# Recognition of the Pam3 plug domain by a series of antibody variants

The target was a Hyphomicrobiales protein containing a cyanophage Pam3 baseplate plug (gp18) domain. Its site consisted of β-strand surface and neighbouring loops, with both hydrophobic and charged side chains.

Target sequence: MSSYEIPIIDVPYQRLKTFLNGVDVALSLNWNDWLGRWSLDVEIDDETRVAGLRLVPGTDLVAGFNLGIGRLVLVDWAGRGGNPGRADLPSGTFRLISMA

The binder was an antibody Fv, with this starting sequence: VH: QVQLVESGGGVVRPGRSLRLSCAASGFTFSNYRMNWVRQAPGKGLEWVAYIRDDGRNKYYRDSVKGRFTISRDDSKNTLYLQMNSLRTEDTAVYYCARQNIVYGEGGTYYPILDVWGLGTTVTVSS VL: DIVMTQSPLSLSVTPGEPASISCRSSQSLISGDGKYLLDWYLQKPGHSPQLLIYLLSNRFSGVPDRFSGSGSGTEYTLKISRVEAEDVGVYYCMQTFLRPYTFGQGTKLEIK

Backbone model:
């Protein structure tokens, strides 16, 4: 079972392209300052398939969408609890993990 | 030796059609994504169209969408551009370009256009 | 569409002197791993384009080390430390961050 960590930089909006389970995927991470939370958009072949997924730890974020991209899980790496704040993804307190 | 050679250019009147071909050699064509890029006389480069290595995903610049069709025949190592309803503003040298992938951190990838063909000239005039 | 704006559009350089070409994007080109999706191409007179620099600062195979790329935010620069006669041509920046991929207008480099 292969897994790897999705890279995240310290900016409120970012987009990256990767192959997940052999599929062309673009992931966009968005910080909403007003709501105090991160969200995720998933593109396949540069077309948005799912938008506005709330980043919460512990479960496959894309479960039930049948995207064919494997599992995408936010992990509470530090064991801190709660949901990630603005700094918690760039710091690695919570980490976004791709799994087959 | 890695090489791309375009053909099928010519002089045509507006409203007519042309099909461009791009013959690939020296690499496994079916493993690579391909692009068409054009250059009007005395002008800069303009991306036209893209096709994925399996042929299932295609993109076009807005000004050619609905008129041009990119395709590939992997058994012939050939990329095509079918150009219908040609306009004078389509006059250009057309290049095919191989898209390669470079990898970054955490499995990210980046396209580069690492091999370009020689170009074929399309002139659309009355 | 992401607009790429080059300056100057033309420059004339004495051999052995440095040259600098600027490119500006209408939005950030940075990926989640910190790389910029900004490439540089050279089209020599009568030839097809050739890749010089990819991902802001990486020289493509066979490109002399007198070529370097840098930048941040939305502003990018190609530098040639000592211009040679073979460097004549038109230089283009290109973004591959979002479709459609777009080029700058080109910068023509000539020898005085």
């Amino acid at each position: 079972m292969s897994s790897y960590e999705i890279p995240i930089i310290d900016v409120p909006y970012q987009r990256l392209k990767t192959f997940l389970n052999g599929v062309d995927v673009a992931l966009s991470l968005n910080w909403n300052d007003w709501l105090g939370r991160w969200s995720l958009d998933v593109e396949i072949d540069d077309e948005t398939r799912v938008a506005g997924l709330r980043l919460v730890p512990g479960t496959d974020l894309v479960a039930g969408f049948n995207l064919g991209i494997g599992r995408l899980v936010l992990v509470d790496w530090a064991g801190r609890g709660g949901n990630p704040g603005r700094a918690d993804l760039p710091s690695g307190t919570f980490r976004l993990i791709s799994m087959a | 030796q890695v090489q791309l050679v375009e053909s099928g250019g010519g002089v045509v009147r507006p409203g007519r059609s042309l099909r461009l071909s791009c013959a690939a050699s020296g690499f496994t064509f079916s493993n690579y994504r391909m692009n068409w890029v054009r250059q009007a006389p005395g002008k800069g480069l303009e991306w036209v169209a893209y096709i994925r290595d399996d042929g299932r995903n295609k993109y076009y610049r807005d000004s050619v969408k609905g008129r041009f069709t990119i395709s590939r025949d992997d058994s012939k190592n050939t990329l095509y551009l079918q150009m219908n309803s040609l306009r004078t503003e389509d006059t250009a040298v057309y290049y095919c370009a191989r898209q390669n992938i470079v990898y970054g951190e955490g499995g990210t990838y980046y396209p580069i256009l690492d091999v370009w063909g020689l170009g074929t000239t399309v002139t659309v005039s009355s | 569409d992401i607009v790429m704006t080059q300056s100057p559009l033309s420059l004339s350089v004495t051999p052995g002197e440095p040259a600098s070409i600027s490119c500006r994007s209408s939005q950030s080109l940075i990926s989640g791993d910190g790389k910029y999706l900004l490439d540089w191409y050279l089209q020599k007179p009568g030839h097809s384009p050739q890749l010089l620099i990819y991902l802001l600062s990486n020289r493509f195979s066979g490109v002399p080390d007198r070529f370097s790329g840098s930048g941040s935010g939305t502003e990018y620069t190609l530098k040639i430390s000592r211009v040679e006669a073979e460097d004549v041509g038109v230089y283009y920046c290109m973004q591959t961050f979002l479709r459609p991929y777009t080029f700058g207008q080109g910068t023509k480099l000539e020898i005085k």

All structures and binding outcomes described here were computed, and none was measured. Residues are numbered sequentially along each chain, not by an antibody convention.

At the outset, CDR-H3 lay along target K17 to F19, while CDR-H1 and CDR-H2 faced target D24, D45 and D46. The light chain met target P7, I9, R15 and D46. Each variant was ranked against the template, the best design up to that round.

## Round 1: heavy-chain G107N

Heavy-chain G107N was tried, and modelled binding rose. The CDR-H3 glycine had offered only a backbone hydrogen bond to target T18. Asparagine kept it, rested against target Y4, and bonded to the backbone of target F19 through both main chain and side chain. This probably fastened the loop more firmly to the strand, and the variant became the template.

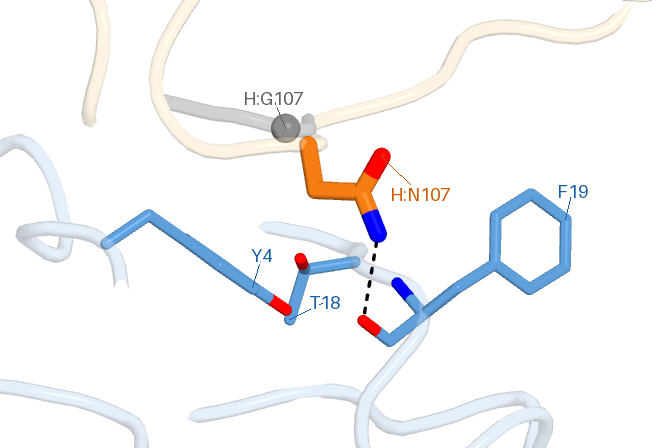
Heavy-chain G107N, with the old residue in gray, the new in orange, and target Y4, T18 and F19 in blue. In every panel, a dashed line is a polar contact in that particular model; the discussion ignores those that don't recur across predictions.

## Round 2: light-chain L98G

Light-chain L98G was predicted to weaken binding. The CDR-L3 leucine had lain against target R15, which glycine hardly reached. Arginine has a hydrocarbon stem that leucine can cover, and losing this cover was the likely cost. Leucine stayed.

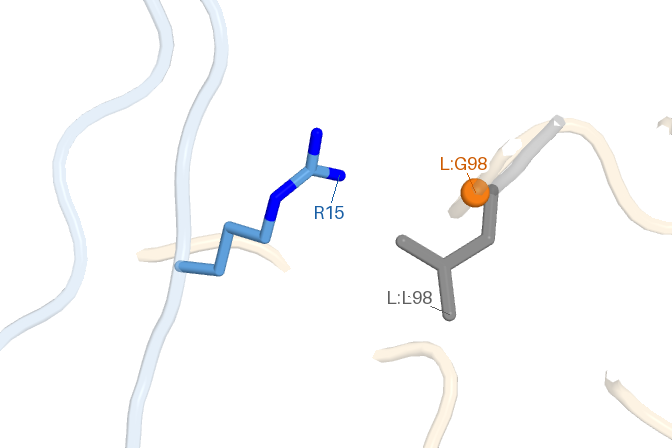
Light-chain L98G beside target R15.

## Round 3: heavy-chain G106H

With heavy-chain G106H, computed affinity held about steady. Where the CDR-H3 glycine had only grazed the surface, histidine contacted target Y4 and P7 and hydrogen-bonded to the backbone of target E5. Elsewhere, heavy-chain R52 lost its salt bridge to target D24, perhaps offsetting the gains. The template was unchanged.

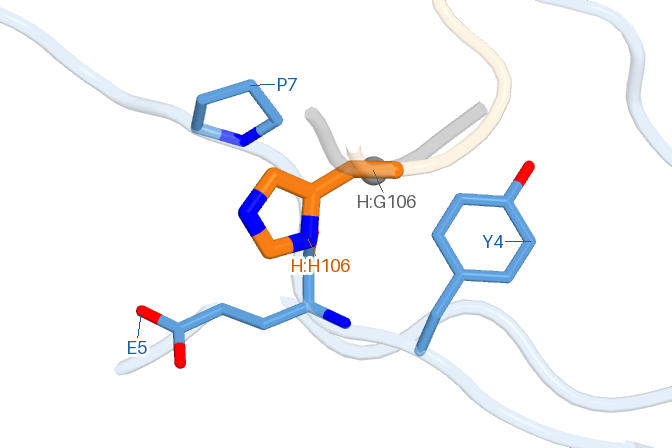
Heavy-chain G106H with target Y4, E5 and P7.

## Round 4: light-chain I30Y

When light-chain I30Y was tried, modelled binding dropped sharply. Both residues lay against target I9 from CDR-L1, and contacts were gained elsewhere, so the contacts did not explain the fall. A compact aliphatic group may simply have fitted better than a ring. Isoleucine was retained.

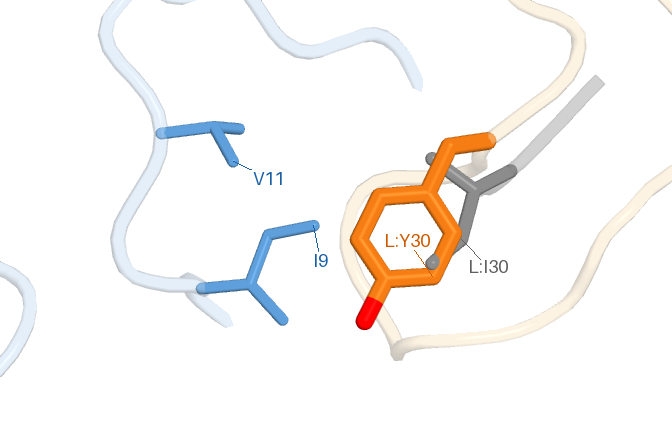
Light-chain I30Y near target I9 and V11.

## Round 5: heavy-chain T108Y

Heavy-chain T108Y was predicted to weaken binding greatly. The CDR-H3 threonine had made only light contact, whereas tyrosine pressed against target I6, P7 and L16 and bonded to the P7 backbone. However, heavy-chain I101 lost contact with target F19, and light-chain G32 and D33 lost their holds on target R15 and P7. The ring may have crowded the neighbouring loops, and the edit was dropped.

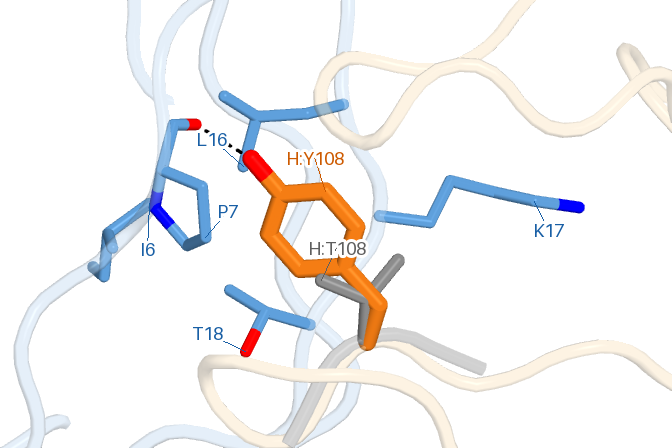
Heavy-chain T108Y among target I6, P7, L16, K17 and T18.

## Round 6: heavy-chain T108F

The binder was modified through heavy-chain T108F, and its computed affinity fell steeply. The complex could not be modelled reliably, so phenylalanine's contacts could not be compared with threonine's. Taken with the tyrosine result, this implicated aromatic bulk more than the phenolic hydroxyl. Threonine remained.

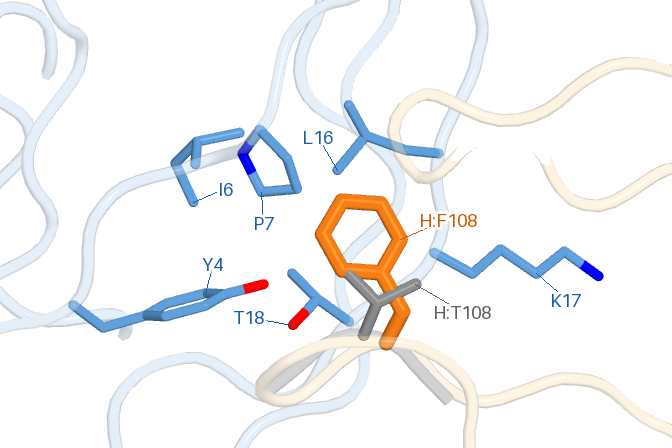
Heavy-chain T108F with target Y4, I6, P7, L16, K17 and T18.

## Round 7: light-chain R99G

Light-chain R99G was tried, and binding declined in the model. The CDR-L3 arginine had formed a salt bridge with target D46, which glycine merely brushed, and heavy-chain I101 also came away from target F19. The ion pair apparently outweighed any repulsion from nearby target K17. Arginine was kept.

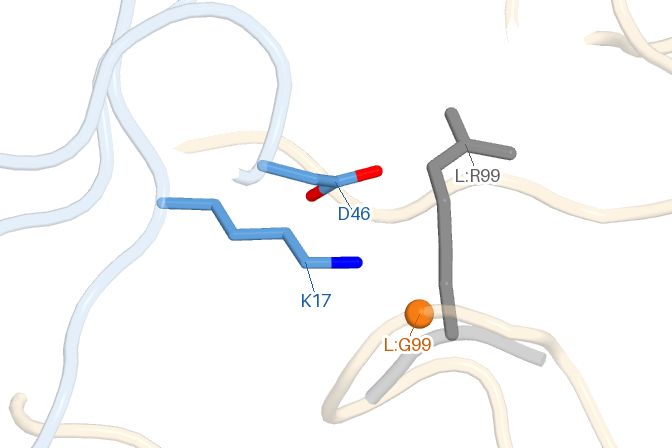
Light-chain R99G with target K17 and D46.

## Round 8: light-chain L37E

Light-chain L37E was predicted to strengthen binding. The CDR-L1 leucine had made no consistent contact, but glutamate formed a salt bridge with target K17. That lysine also gained a hydrogen bond to the backbone of light-chain T96 and no longer sat close to light-chain R99. Its improved surroundings plausibly outweighed a lost salt bridge between heavy-chain R52 and target D45. The edit joined the template.

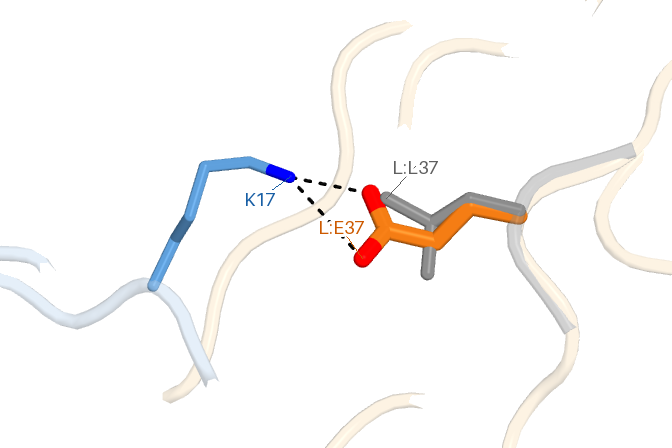
Light-chain L37E beside target K17.

## Round 9: light-chain S31P

With light-chain S31P, expected affinity fell a long way. Serine and proline both only skimmed the target near I9 and R15, so the contacts offered little explanation. Proline restricts the backbone and lacks an amide hydrogen, either of which could have disturbed CDR-L1. Serine stayed.

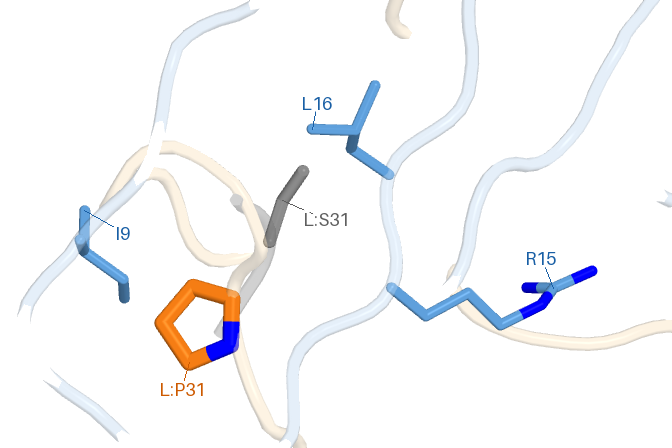
Light-chain S31P near target I9, R15 and L16.

## Round 10: light-chain G34Y

When light-chain G34Y was tried, modelled binding stayed roughly level. Tyrosine turned glycine's faint contact with target I9 into close packing and bonded to the backbone of target D10. Its CDR-L1 neighbour G32 lost a backbone hydrogen bond to target R15, suggesting an even exchange. The edit was not carried forward.

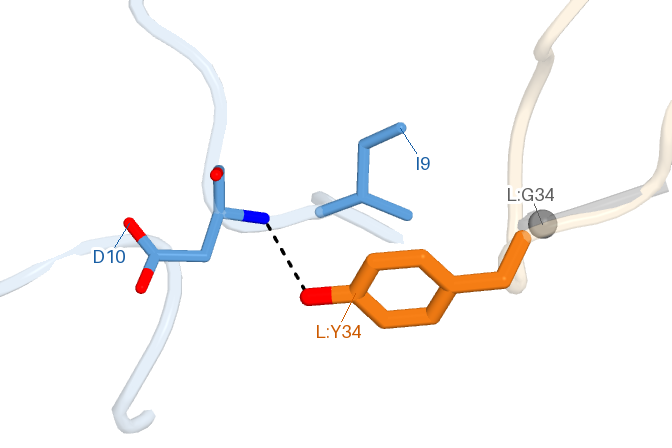
Light-chain G34Y with target I9 and D10.

## Round 11: heavy-chain P111L

Heavy-chain P111L was predicted to leave binding essentially unchanged. The CDR-H3 proline had scarcely touched target K17, and leucine made no lasting contact. Neither proline's rigidity nor a larger hydrophobic group seemed to matter much, and the template stood.

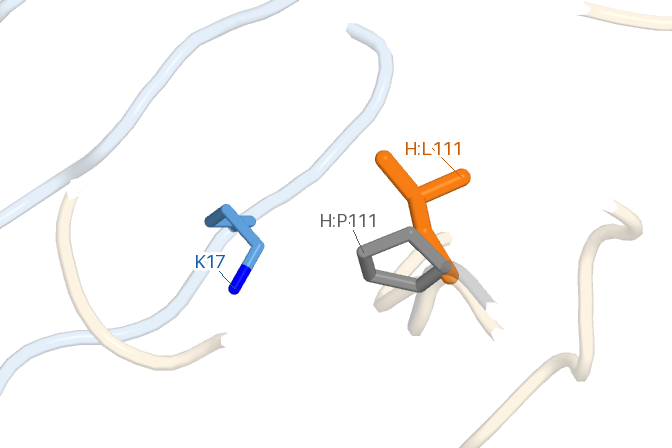
Heavy-chain P111L near target K17.

## Round 12: heavy-chain R52L

The binder was altered through heavy-chain R52L, and its computed affinity fell. The CDR-H2 arginine had paired with target D24 and hydrogen-bonded to the backbone of target G22. Leucine, shorter and uncharged, did neither and presumably suited this acidic region poorly. Arginine was retained.

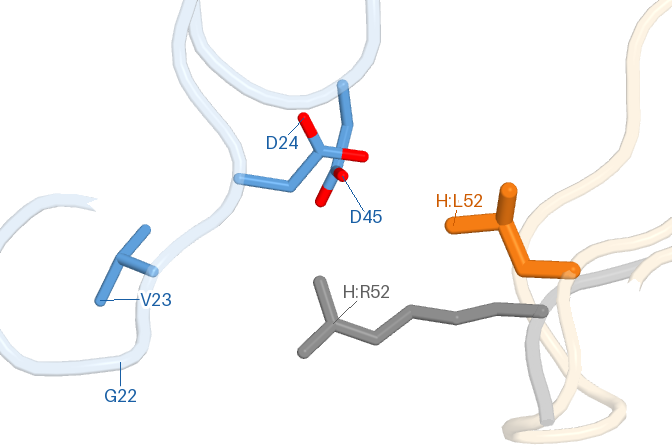
Heavy-chain R52L with target G22, V23, D24 and D45.

## Round 13: heavy-chain Y103G

Heavy-chain Y103G was tried, and binding held about steady in the model. The CDR-H3 tyrosine's contact with target F19 disappeared, but heavy-chain N107 settled against that residue and heavy-chain R52 regained target D45. These adjustments may have compensated for the missing ring. The template kept tyrosine.

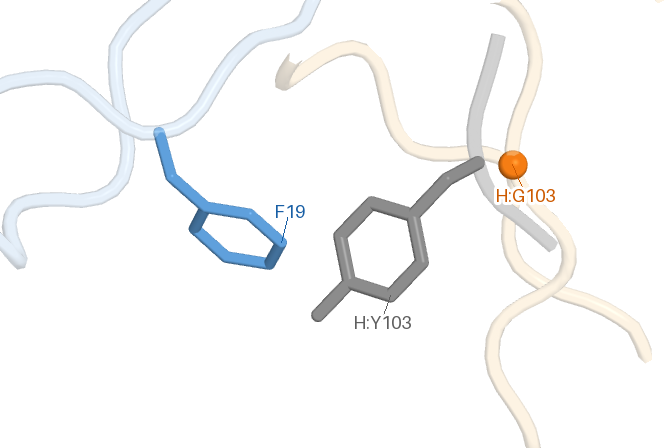
Heavy-chain Y103G beside target F19.

## Round 14: light-chain S31E

Light-chain S31E was predicted to weaken binding severely. Unlike the lightly touching serine, glutamate lay against target L16 and bonded to the backbone of target K17, gains that left the outcome unexplained. Since proline had also fared badly, the position may have needed serine's small polar side chain. The edit was set aside.

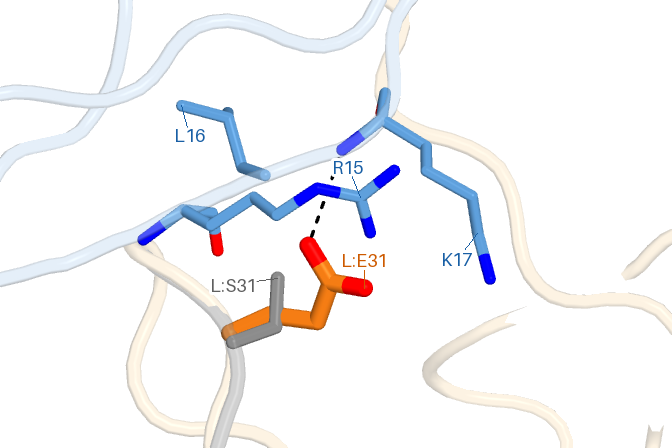
Light-chain S31E with target R15, L16 and K17.

## Round 15: heavy-chain Y103F

With heavy-chain Y103F, expected affinity stayed much the same. Phenylalanine rested on target F19 as tyrosine had, so the hydroxyl appeared dispensable, in keeping with the tolerance of glycine here. The template did not change.

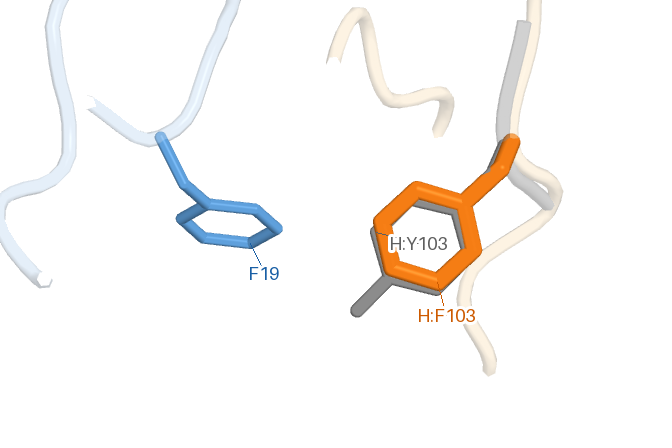
Heavy-chain Y103F beside target F19.

## Round 16: heavy-chain P111D

When heavy-chain P111D was tried, modelled binding rose. Like proline, aspartate only grazed target K17. Elsewhere, heavy-chain R52 recovered its salt bridge to target D45 while other contacts lapsed, leaving no clear explanation. Longer-range attraction to the lysine would fit both this gain and the neutral result with leucine. The edit was kept.

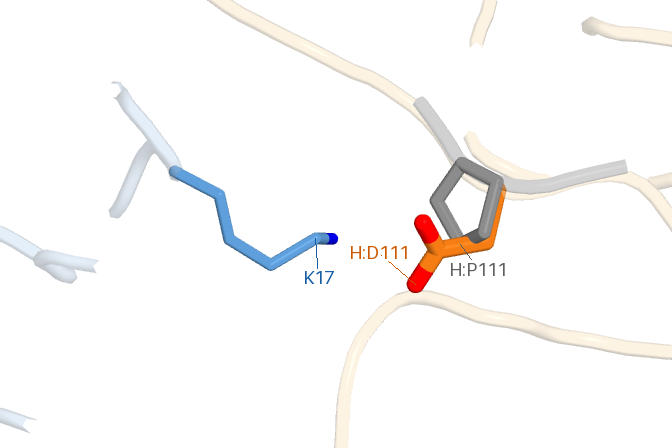
Heavy-chain P111D near target K17.

## Heavy-chain G107N and P111D with light-chain L37E

The best design carried these three edits. Its predicted binding ranked far above that of the start, and its interface was modelled with confidence.

Final sequence: VH: QVQLVESGGGVVRPGRSLRLSCAASGFTFSNYRMNWVRQAPGKGLEWVAYIRDDGRNKYYRDSVKGRFTISRDDSKNTLYLQMNSLRTEDTAVYYCARQNIVYGEGNTYYDILDVWGLGTTVTVSS VL: DIVMTQSPLSLSVTPGEPASISCRSSQSLISGDGKYELDWYLQKPGHSPQLLIYLLSNRFSGVPDRFSGSGSGTEYTLKISRVEAEDVGVYYCMQTFLRPYTFGQGTKLEIK

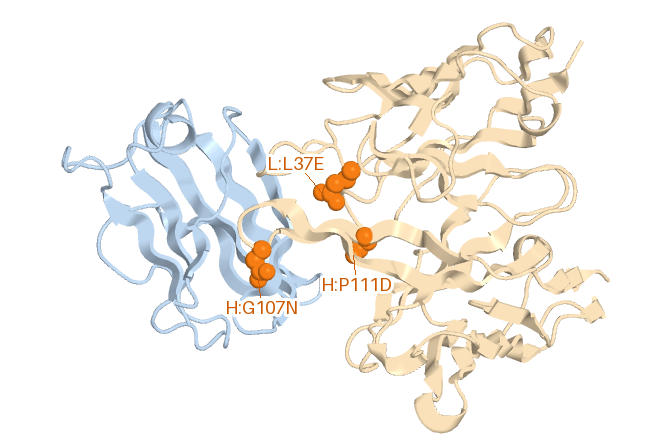
The whole final complex, with the target in pale blue, the binder in pale orange and side chains differing from the start as orange spheres.

## What the target wants from a binder

The predictions favored a CDR-H3 hydrogen-bonded along target K17 to F19, through an asparagine at heavy-chain 107 and the unvaried heavy-chain Y109. They also favored complementary charge: acids at light-chain 37 and heavy-chain 111 near target K17, and arginines at heavy-chain 52 and light-chain 99 facing target D24, D45 and D46. Aliphatic light-chain I30 and L98 suited target I9 and R15, respectively.

The largest predicted losses came from aromatic rings at heavy-chain 108 or light-chain 30, and from proline or glutamate in place of light-chain S31. Heavy-chain 103 was permissive, and larger residues at heavy-chain 106 or light-chain 34 added contacts without improving predicted binding.